# Side-chain swaps in a minibinder against a ribbon-helix-helix protein

A lone tryptophan marks this binding site, on a helix just beyond a β-strand. The target is an antitoxin-like ribbon-helix-helix domain-containing protein from Nitrobacteraceae, and the binder is an 84-residue minibinder. Every structure and binding outcome here comes from computation rather than experiment.

Target sequence: MGRPAKPASKPGKRAPGSFKAILTRINADGWRALRLLAAEQDTTLNALAVEAFNDLLKKHGKRAAVENPLLD

Starting binder: QSPNYIIAFINLDGATLDEARSAIRSVAREAARMAESPDDVIELNIPVSPRVARRLERIYADRARINKDGPLTIAFRAAEADDQ

The two are predicted to dock like this:
């Protein structure tokens, strides 16, 4: 049997009014480089951010806890 | 010379259309307060269900793009943030 704790929803069980955002201001060249990388990998900036945040967590000895909400 | 980009990641998976519109307005205003120029670009990257994404695309028109198998993107200049 699977664990009941599911969340099938990989992220999707948020209460109304609890949505969170991460905001950062970057220069145009940085934005362009990230967009080009996303295109080269046939992916999205959101997926790259998830990867980058998990890499940052791992670098600091933390569990990789960031999930891409649109994947299974 | 080039404008800065304010990149926002907003997980709206599970949001209704009304919740998503409200959250987008709130984040757009927050992003505009971070801008150093009215020409700075605000780019919202929004994981959201496909059904809600399509409705939001109609609302935001040419400012919105649904990525293949990915999140909705909405982009506008900081000067336009009150228009959402």
């Amino acid at each position: 049997m699977g664990r009941p704790a599911k969340p099938a929803s990989k992220p999707g069980k948020r209460a109304p009014g609890s949505f969170k955002a991460i905001l950062t201001r970057i220069n145009a060249d940085g934005w362009r480089a990230l967009r080009l990388l996303a295109a080269e990998q046939d992916t999205t900036l959101n997926a790259l951010a998830v990867e980058a945040f998990n890499d940052l967590l791992k670098k600091h000895g933390k569990r990789a806890a960031v999930e891409n909400p649109l994947l299974d | 010379q080039s404008p800065n980009y304010i990149i926002a990641f907003i997980n709206l998976d599970g949001a209704t259309l009304d919740e998503a519109r409200s959250a987008i307005r709130s984040v757009a205003r927050e992003a505009a307060r971070m801008a150093e120029s009215p020409d700075d670009v605000i780019e919202l990257n929004i994981p959201v269900s496909p059904r809600v994404a399509r409705r939001l695309e109609r609302i935001y028109a040419d400012r919105a793009r649904i990525n293949k198998d990915g999140p909705l993107t909405i982009a506008f200049r900081a000067a336009e943030a009150d228009d959402q």

In the starting model, the binder's first strand pairs with the target's strand: Y5, I7 and F9 form backbone hydrogen bonds with target I26, T24 and I22. Each trial modifies the template, meaning the best design so far. Residues belong to the binder unless marked as the target's.

## 1. A15K/E36V/N45I

Scored A15K/E36V/N45I. Predicted verdict: a large loss. In the template, loop residue A15 rests against target F19, loop residue E36 forms a salt bridge with target R25, and second-strand N45 grazes target L45. The variant cannot be placed reliably, so its contacts offer no explanation.

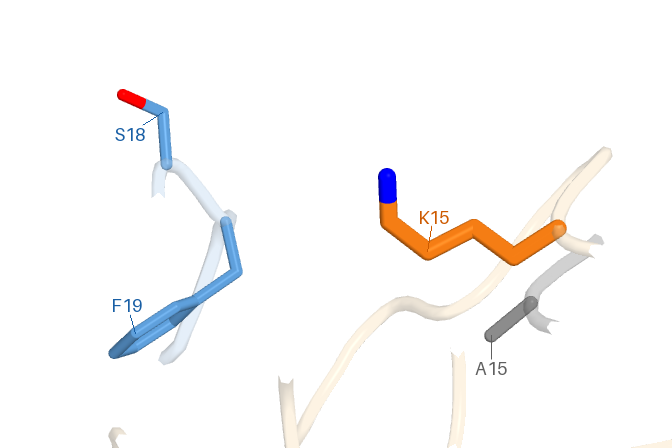
A15K beside target S18 and F19, with the old side chain gray, the new one orange and target residues blue. Here and below, any dashes link polar atoms that lie close in one sampled model; the text goes by what most predictions agree on, which may be fewer bonds.

## 2. N4D/S26R

Against the template, N4D/S26R is predicted to bind better. D4, just before the first strand, adds a salt bridge with target R25 and touches target I26. On the first helix, R26 hydrogen-bonds to the backbone of target F19, where serine has no lasting contact. Either charge pairing or longer reach could explain the gain. Both swaps enter the template.

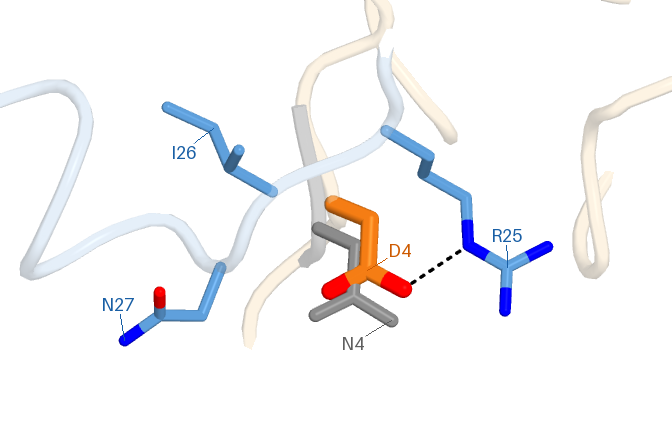
N4D beside target R25, I26 and N27.

## 3. N11S/E19R/K68R

Predicted affinity after N11S/E19R/K68R stands below the template's. First-helix E19 lies against target K13 and F19, whereas R19 finds no stable partner, perhaps because the nearby lysine repels it. In the loops, S11 trades target P69 for a backbone hydrogen bond with target K20, and R68 preserves the salt bridge to target D42. R26 also loses its hydrogen bond.

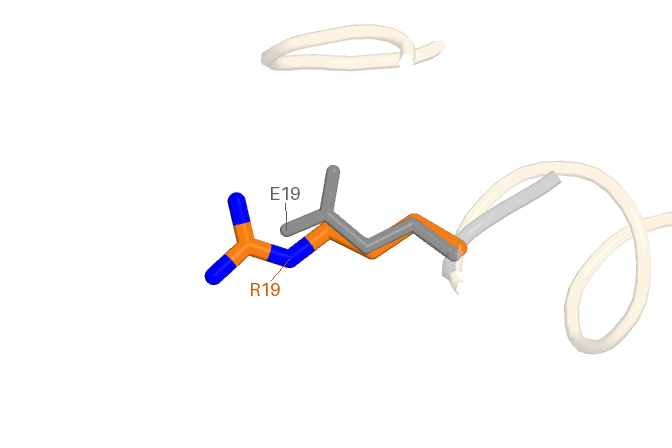
E19R, with the old binder laid onto the new pose and no target residue near enough to draw.

## 4. D4H/D13P

Modelled binding after D4H/D13P is much weaker. H4 hydrogen-bonds to target R25 but gives up the salt bridge. Loop position 13, previously only brushing the target, gains a backbone hydrogen bond to target R14, while I10, N11 and A15 lose contacts. The missing charge or a loop constrained by proline may be responsible.

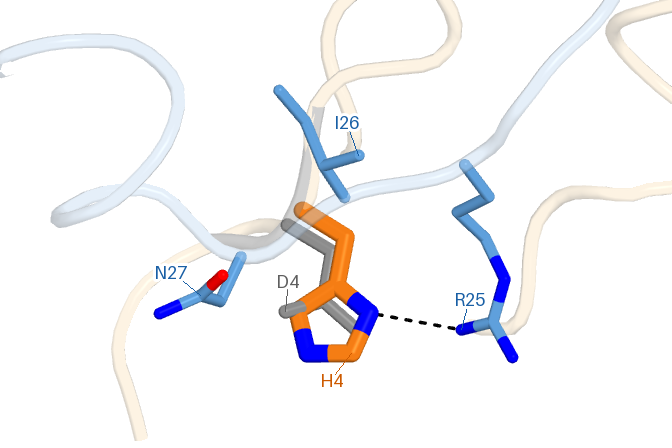
D4H beside target R25, I26 and N27.

## 5. Y5F/I6A/D69N

Following Y5F/I6A/D69N, the binder is expected to bind far more weakly. In the template, Y5 lies against target A28 and W31, I6 meets target R25, and loop residue D69 skims target L70. Removing a hydroxyl and trimming its neighbour may unsettle the paired strand, but no dependable model of the complex emerges to check this.

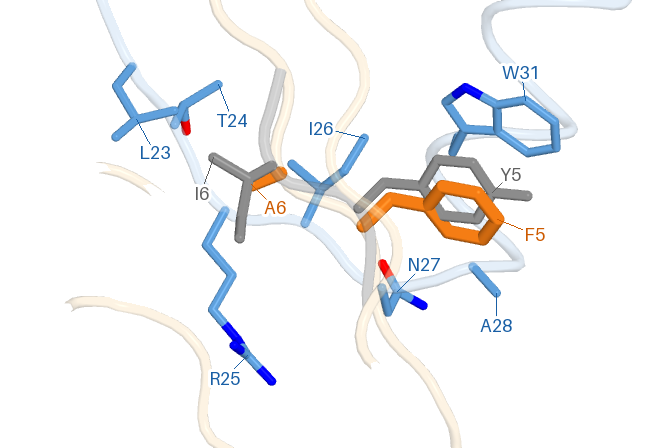
Y5F and I6A with target L23 through A28 and W31.

## 6. E19L/M34V

The E19L/M34V variant's predicted affinity sinks below the template's. L19 contacts target G17 and S18 in place of target K13 and F19. At position 34 on the same helix, valine keeps the backbone hydrogen bond to target R25 but loses target L23 and T24, plausibly for lack of methionine's reach. Either swap could carry the cost.

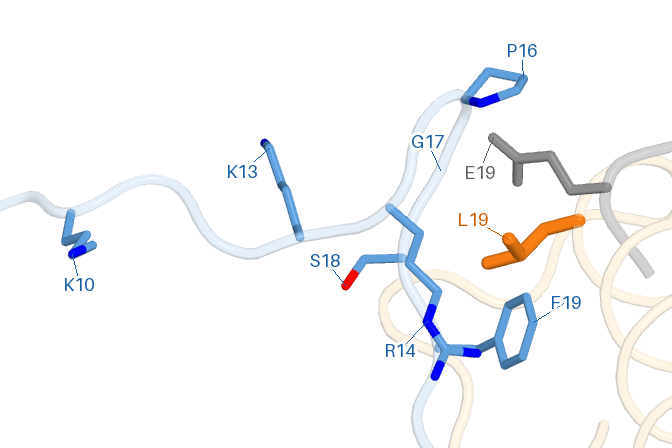
E19L among target K13, R14, G17, S18 and F19.

## 7. D4V/F9Y

Scored D4V/F9Y. Computed verdict: a large loss. Valine cannot reproduce D4's salt bridge with target R25. Tyrosine adds a hydroxyl to a ring that nestles against target L45, N46 and A49, where it may fit poorly. Both explanations are inferences from the template, since the variant's placement is uncertain.

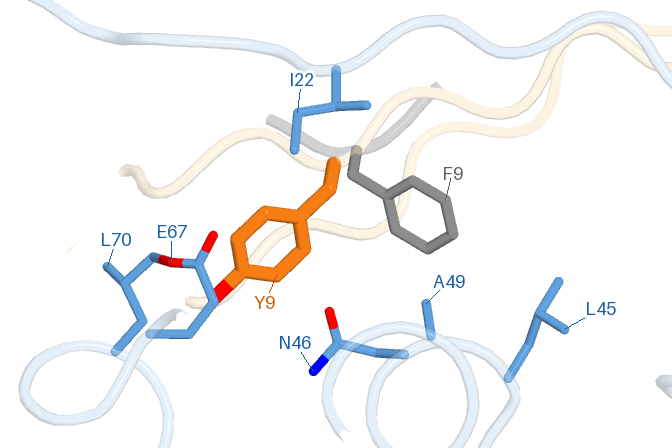
F9Y near target I22, L45, N46 and A49.

## 8. L12V/E19Q

Compared with the template, L12V/E19Q is predicted to bind worse. Loop residue V12 still touches target F19, but Q19 leaves target K13 and F19 and only grazes target G17. Glutamine is close to glutamate in size, which suggests that charge matters here, although the smaller side chain at position 12 may contribute.

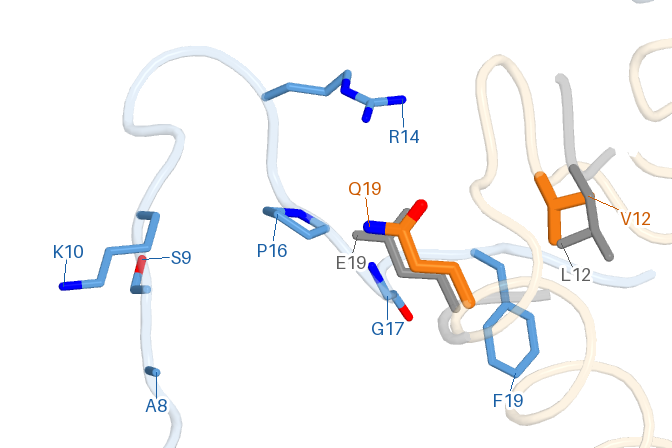
E19Q and L12V near target R14, P16, G17 and F19.

## 9. I7Y/E19R/R26L

Computed affinity after I7Y/E19R/R26L stands far below the template's. I7 normally fits among target I26, W31 and L45, a hydrophobic patch that tyrosine might crowd. The other swaps reverse the charge at position 19 and remove the side chain that hydrogen-bonds to target F19. Without a trustworthy arrangement for the variant, these remain possibilities.

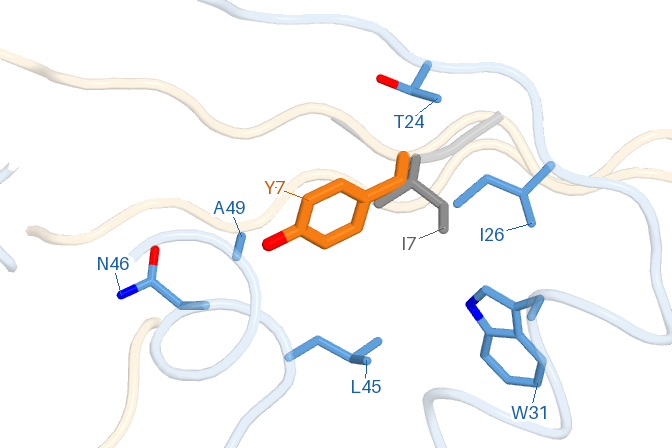
I7Y among target T24, I26, W31 and L45.

## 10. D13F/S22A/K68S

Predicted binding after D13F/S22A/K68S is about the same. F13 reaches target L70, and first-helix A22 makes a new contact with target P16. Meanwhile, S68 drops the salt bridge with target D42, and E43 no longer leans on target W31. The gains and losses may cancel, or each may matter little. The template stays unchanged.

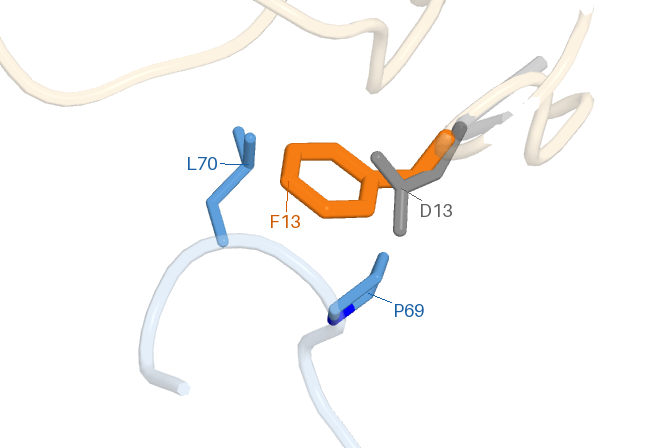
D13F beside target P69 and L70.

## 11. A8I/F9M

Following A8I/F9M, the binder is predicted to hold the target far more weakly. Both strand positions keep their partners, target L23 for I8 and target I22, L45, N46 and A49 for M9. Only M34's contact with target T24 disappears, so the contacts hardly explain the drop. Methionine may fill the site less well than a rigid ring, or isoleucine may crowd the strand.

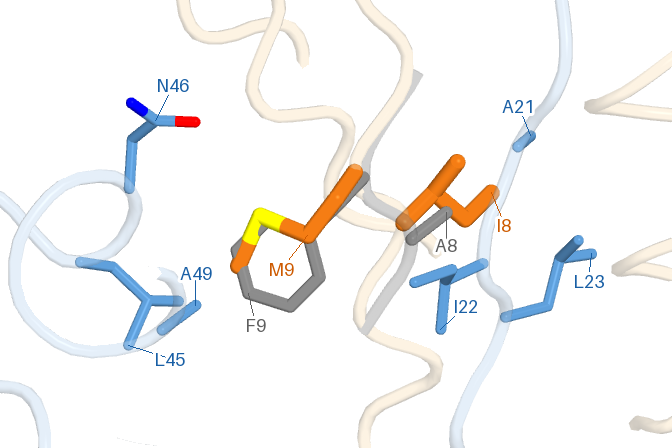
F9M and A8I with target I22, L23, L45, N46 and A49.

## 12. L12E/E19Q/E36G

The L12E/E19Q/E36G variant's expected affinity falls far below the template's. E12 puts a charge against target F19, probably a poorer match than leucine, and Q19 again shifts to target G17. G36 loses the salt bridge with target R25, although D40 forms one instead. No single swap can be assigned the loss.

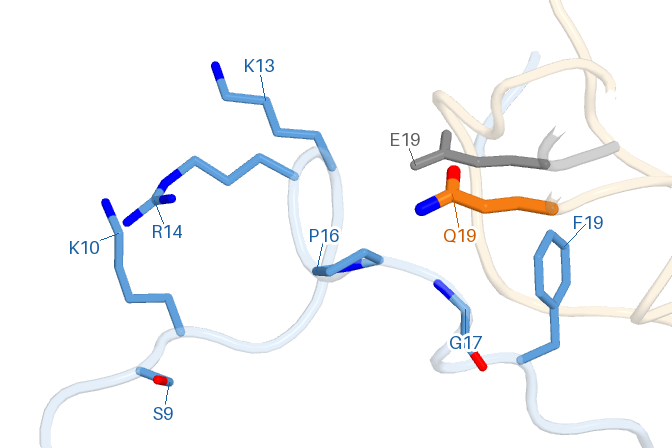
E19Q near target K13, R14, G17 and F19.

## 13. I6M/E43D/V48A

Scored I6M/E43D/V48A. Predicted verdict: a loss. M6 still meets target R25, and loop position 48 remains marginal at target L70. On the second strand, D43 keeps the hydrogen bond to target W31 but no longer lies against it, consistent with its shorter side chain. A8 and V27 also lose target L23, another possible cost.

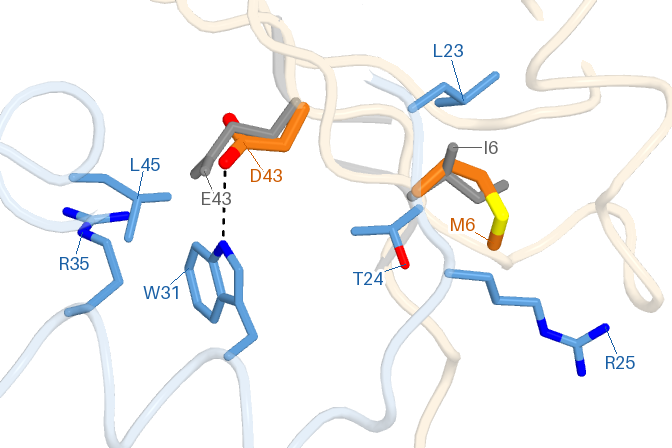
E43D and I6M with target L23, R25, W31 and R35.

## 14. P3M/G14W

Set against the template, P3M/G14W has worse computed binding. Neither loop swap builds a firm contact: M3 skims target A28, and W14 only brushes target R14, S18 and F19. A15, E19 and R26 lose interactions with target F19, though V27 gains one. Replacing a flexible glycine with a bulky ring may disturb this cluster.

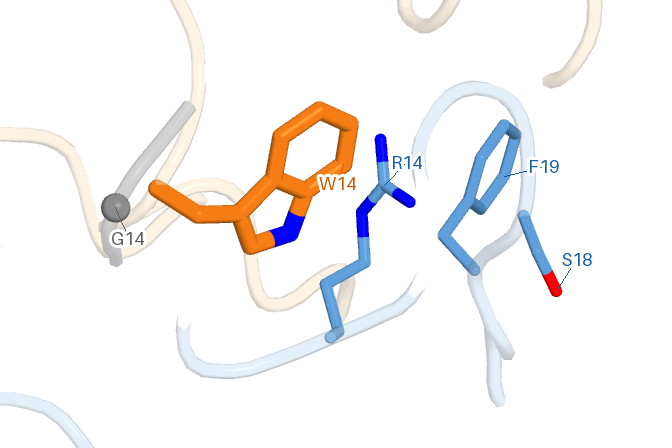
G14W beside target R14, S18 and F19.

## 15. Y5E/A15L

Modelled affinity after Y5E/A15L lies far below the template's. Glutamate removes the aromatic ring that covers target A28 and W31, while leucine adds bulk where alanine meets target F19. Lost packing and crowding are both plausible, but the variant's position on the target is unresolved.

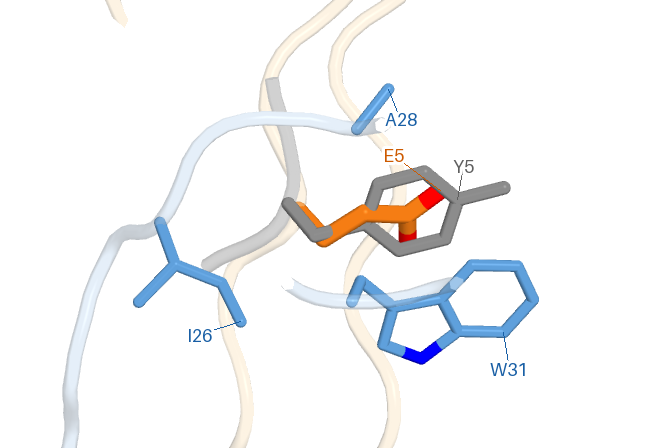
Y5E beside target I26, A28 and W31.

## 16. D39E/N67E/A79E

Predicted binding after D39E/N67E/A79E is stronger. On the third strand, E67 keeps asparagine's contact with target T44 and adds a salt bridge to target R35, which also gains a hydrogen bond from N45. Loop position 39 and third-helix position 79 have no lasting target contact before or after. N67E is thus the likeliest contributor, though it is not tested alone. All three swaps join the template.

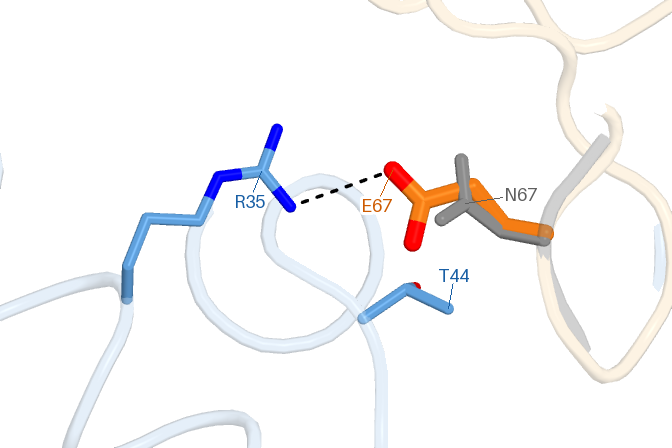
N67E beside target R35 and T44.

## 17. I10V/E36T

Following I10V/E36T, the binder is expected to bind about as strongly as before. First-strand V10 retains the contact with target A21. T36 gives up the salt bridge with target R25, suggesting that this pairing is dispensable, perhaps because D4 also engages that arginine. Neither swap is carried forward.

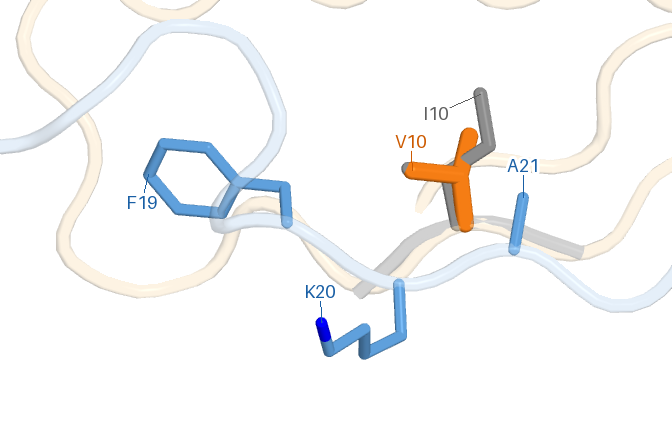
I10V beside target F19, K20 and A21.

## 18. F9Y/A23M

The F9Y/A23M variant's predicted affinity sinks far below the template's. Y9 keeps its backbone pairing and target N46 but loses target L45 and A49, and I7 loses target W31 and L45. The hydroxyl may disrupt this hydrophobic cluster. First-helix M23 touches target F19 as alanine does, yet R26 loses target G17, so added bulk there could also matter.

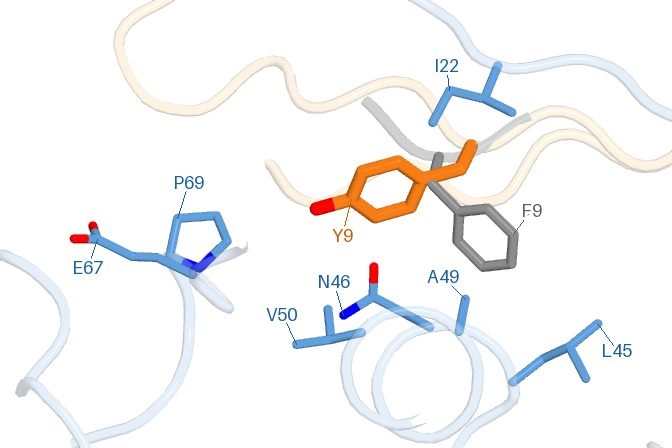
F9Y with target I22, L45, N46, A49 and V50.

## 19. N11F/V27R

Scored N11F/V27R. Computed verdict: a loss. F11 leaves target P69 to lie along target K20, A21 and I22, gaining a backbone hydrogen bond. First-helix R27 loses valine's contact with target L23 and bonds to the backbone of target F19, while R26 loses its bond there. N45 also releases target R35. The new contacts appear not to repay those displaced.

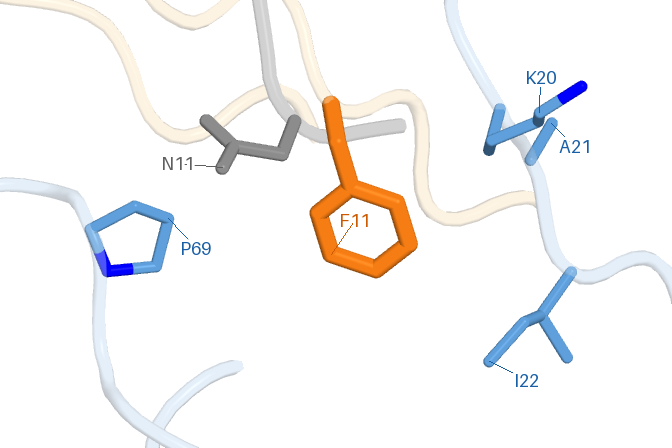
N11F beside target K20, A21, I22 and P69.

## The resulting design

The best design comes from trial 16 and carries N4D/S26R/D39E/N67E/A79E. It is predicted to bind far better than the starting binder, and its interface is modelled with confidence.

Final binder: QSPDYIIAFINLDGATLDEARSAIRRVAREAARMAESPEDVIELNIPVSPRVARRLERIYADRARIEKDGPLTIAFRAEEADDQ

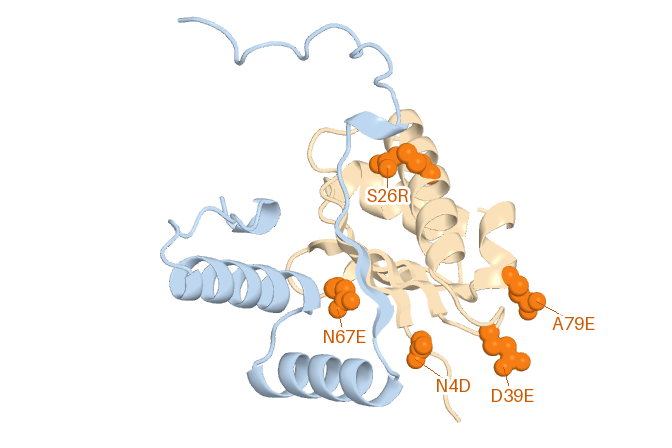
The whole final complex, with the target pale blue, the binder pale orange and side chains that differ from the start as orange spheres.

## What this target wants

The predictions favor a paired strand with closely fitting, largely hydrophobic side chains: aromatic Y5 beside target W31, branched I7 among target I26, W31 and L45, and F9 against target L45 and A49. Every variant altering one of these fares far worse, though always alongside other swaps.

Around that strand, the models favor acidic residues facing the target's basic ones: D4 at target R25, E19 at target K13 and R14, and E43 and E67 at target R35. They also favor a long hydrogen-bond donor, R26, reaching the backbone of target P16 and F19. Nonpolar L12, A15 and A23 surround target F19, while V27 and M34 cover target L23.

Positions 10, 13, 22, 36 and 68 accept some swaps with little predicted change. The predictions argue against tyrosine or methionine at position 9, removing the negative charge at position 4 or 19, and adding bulk or charge to the loop residues beside target F19.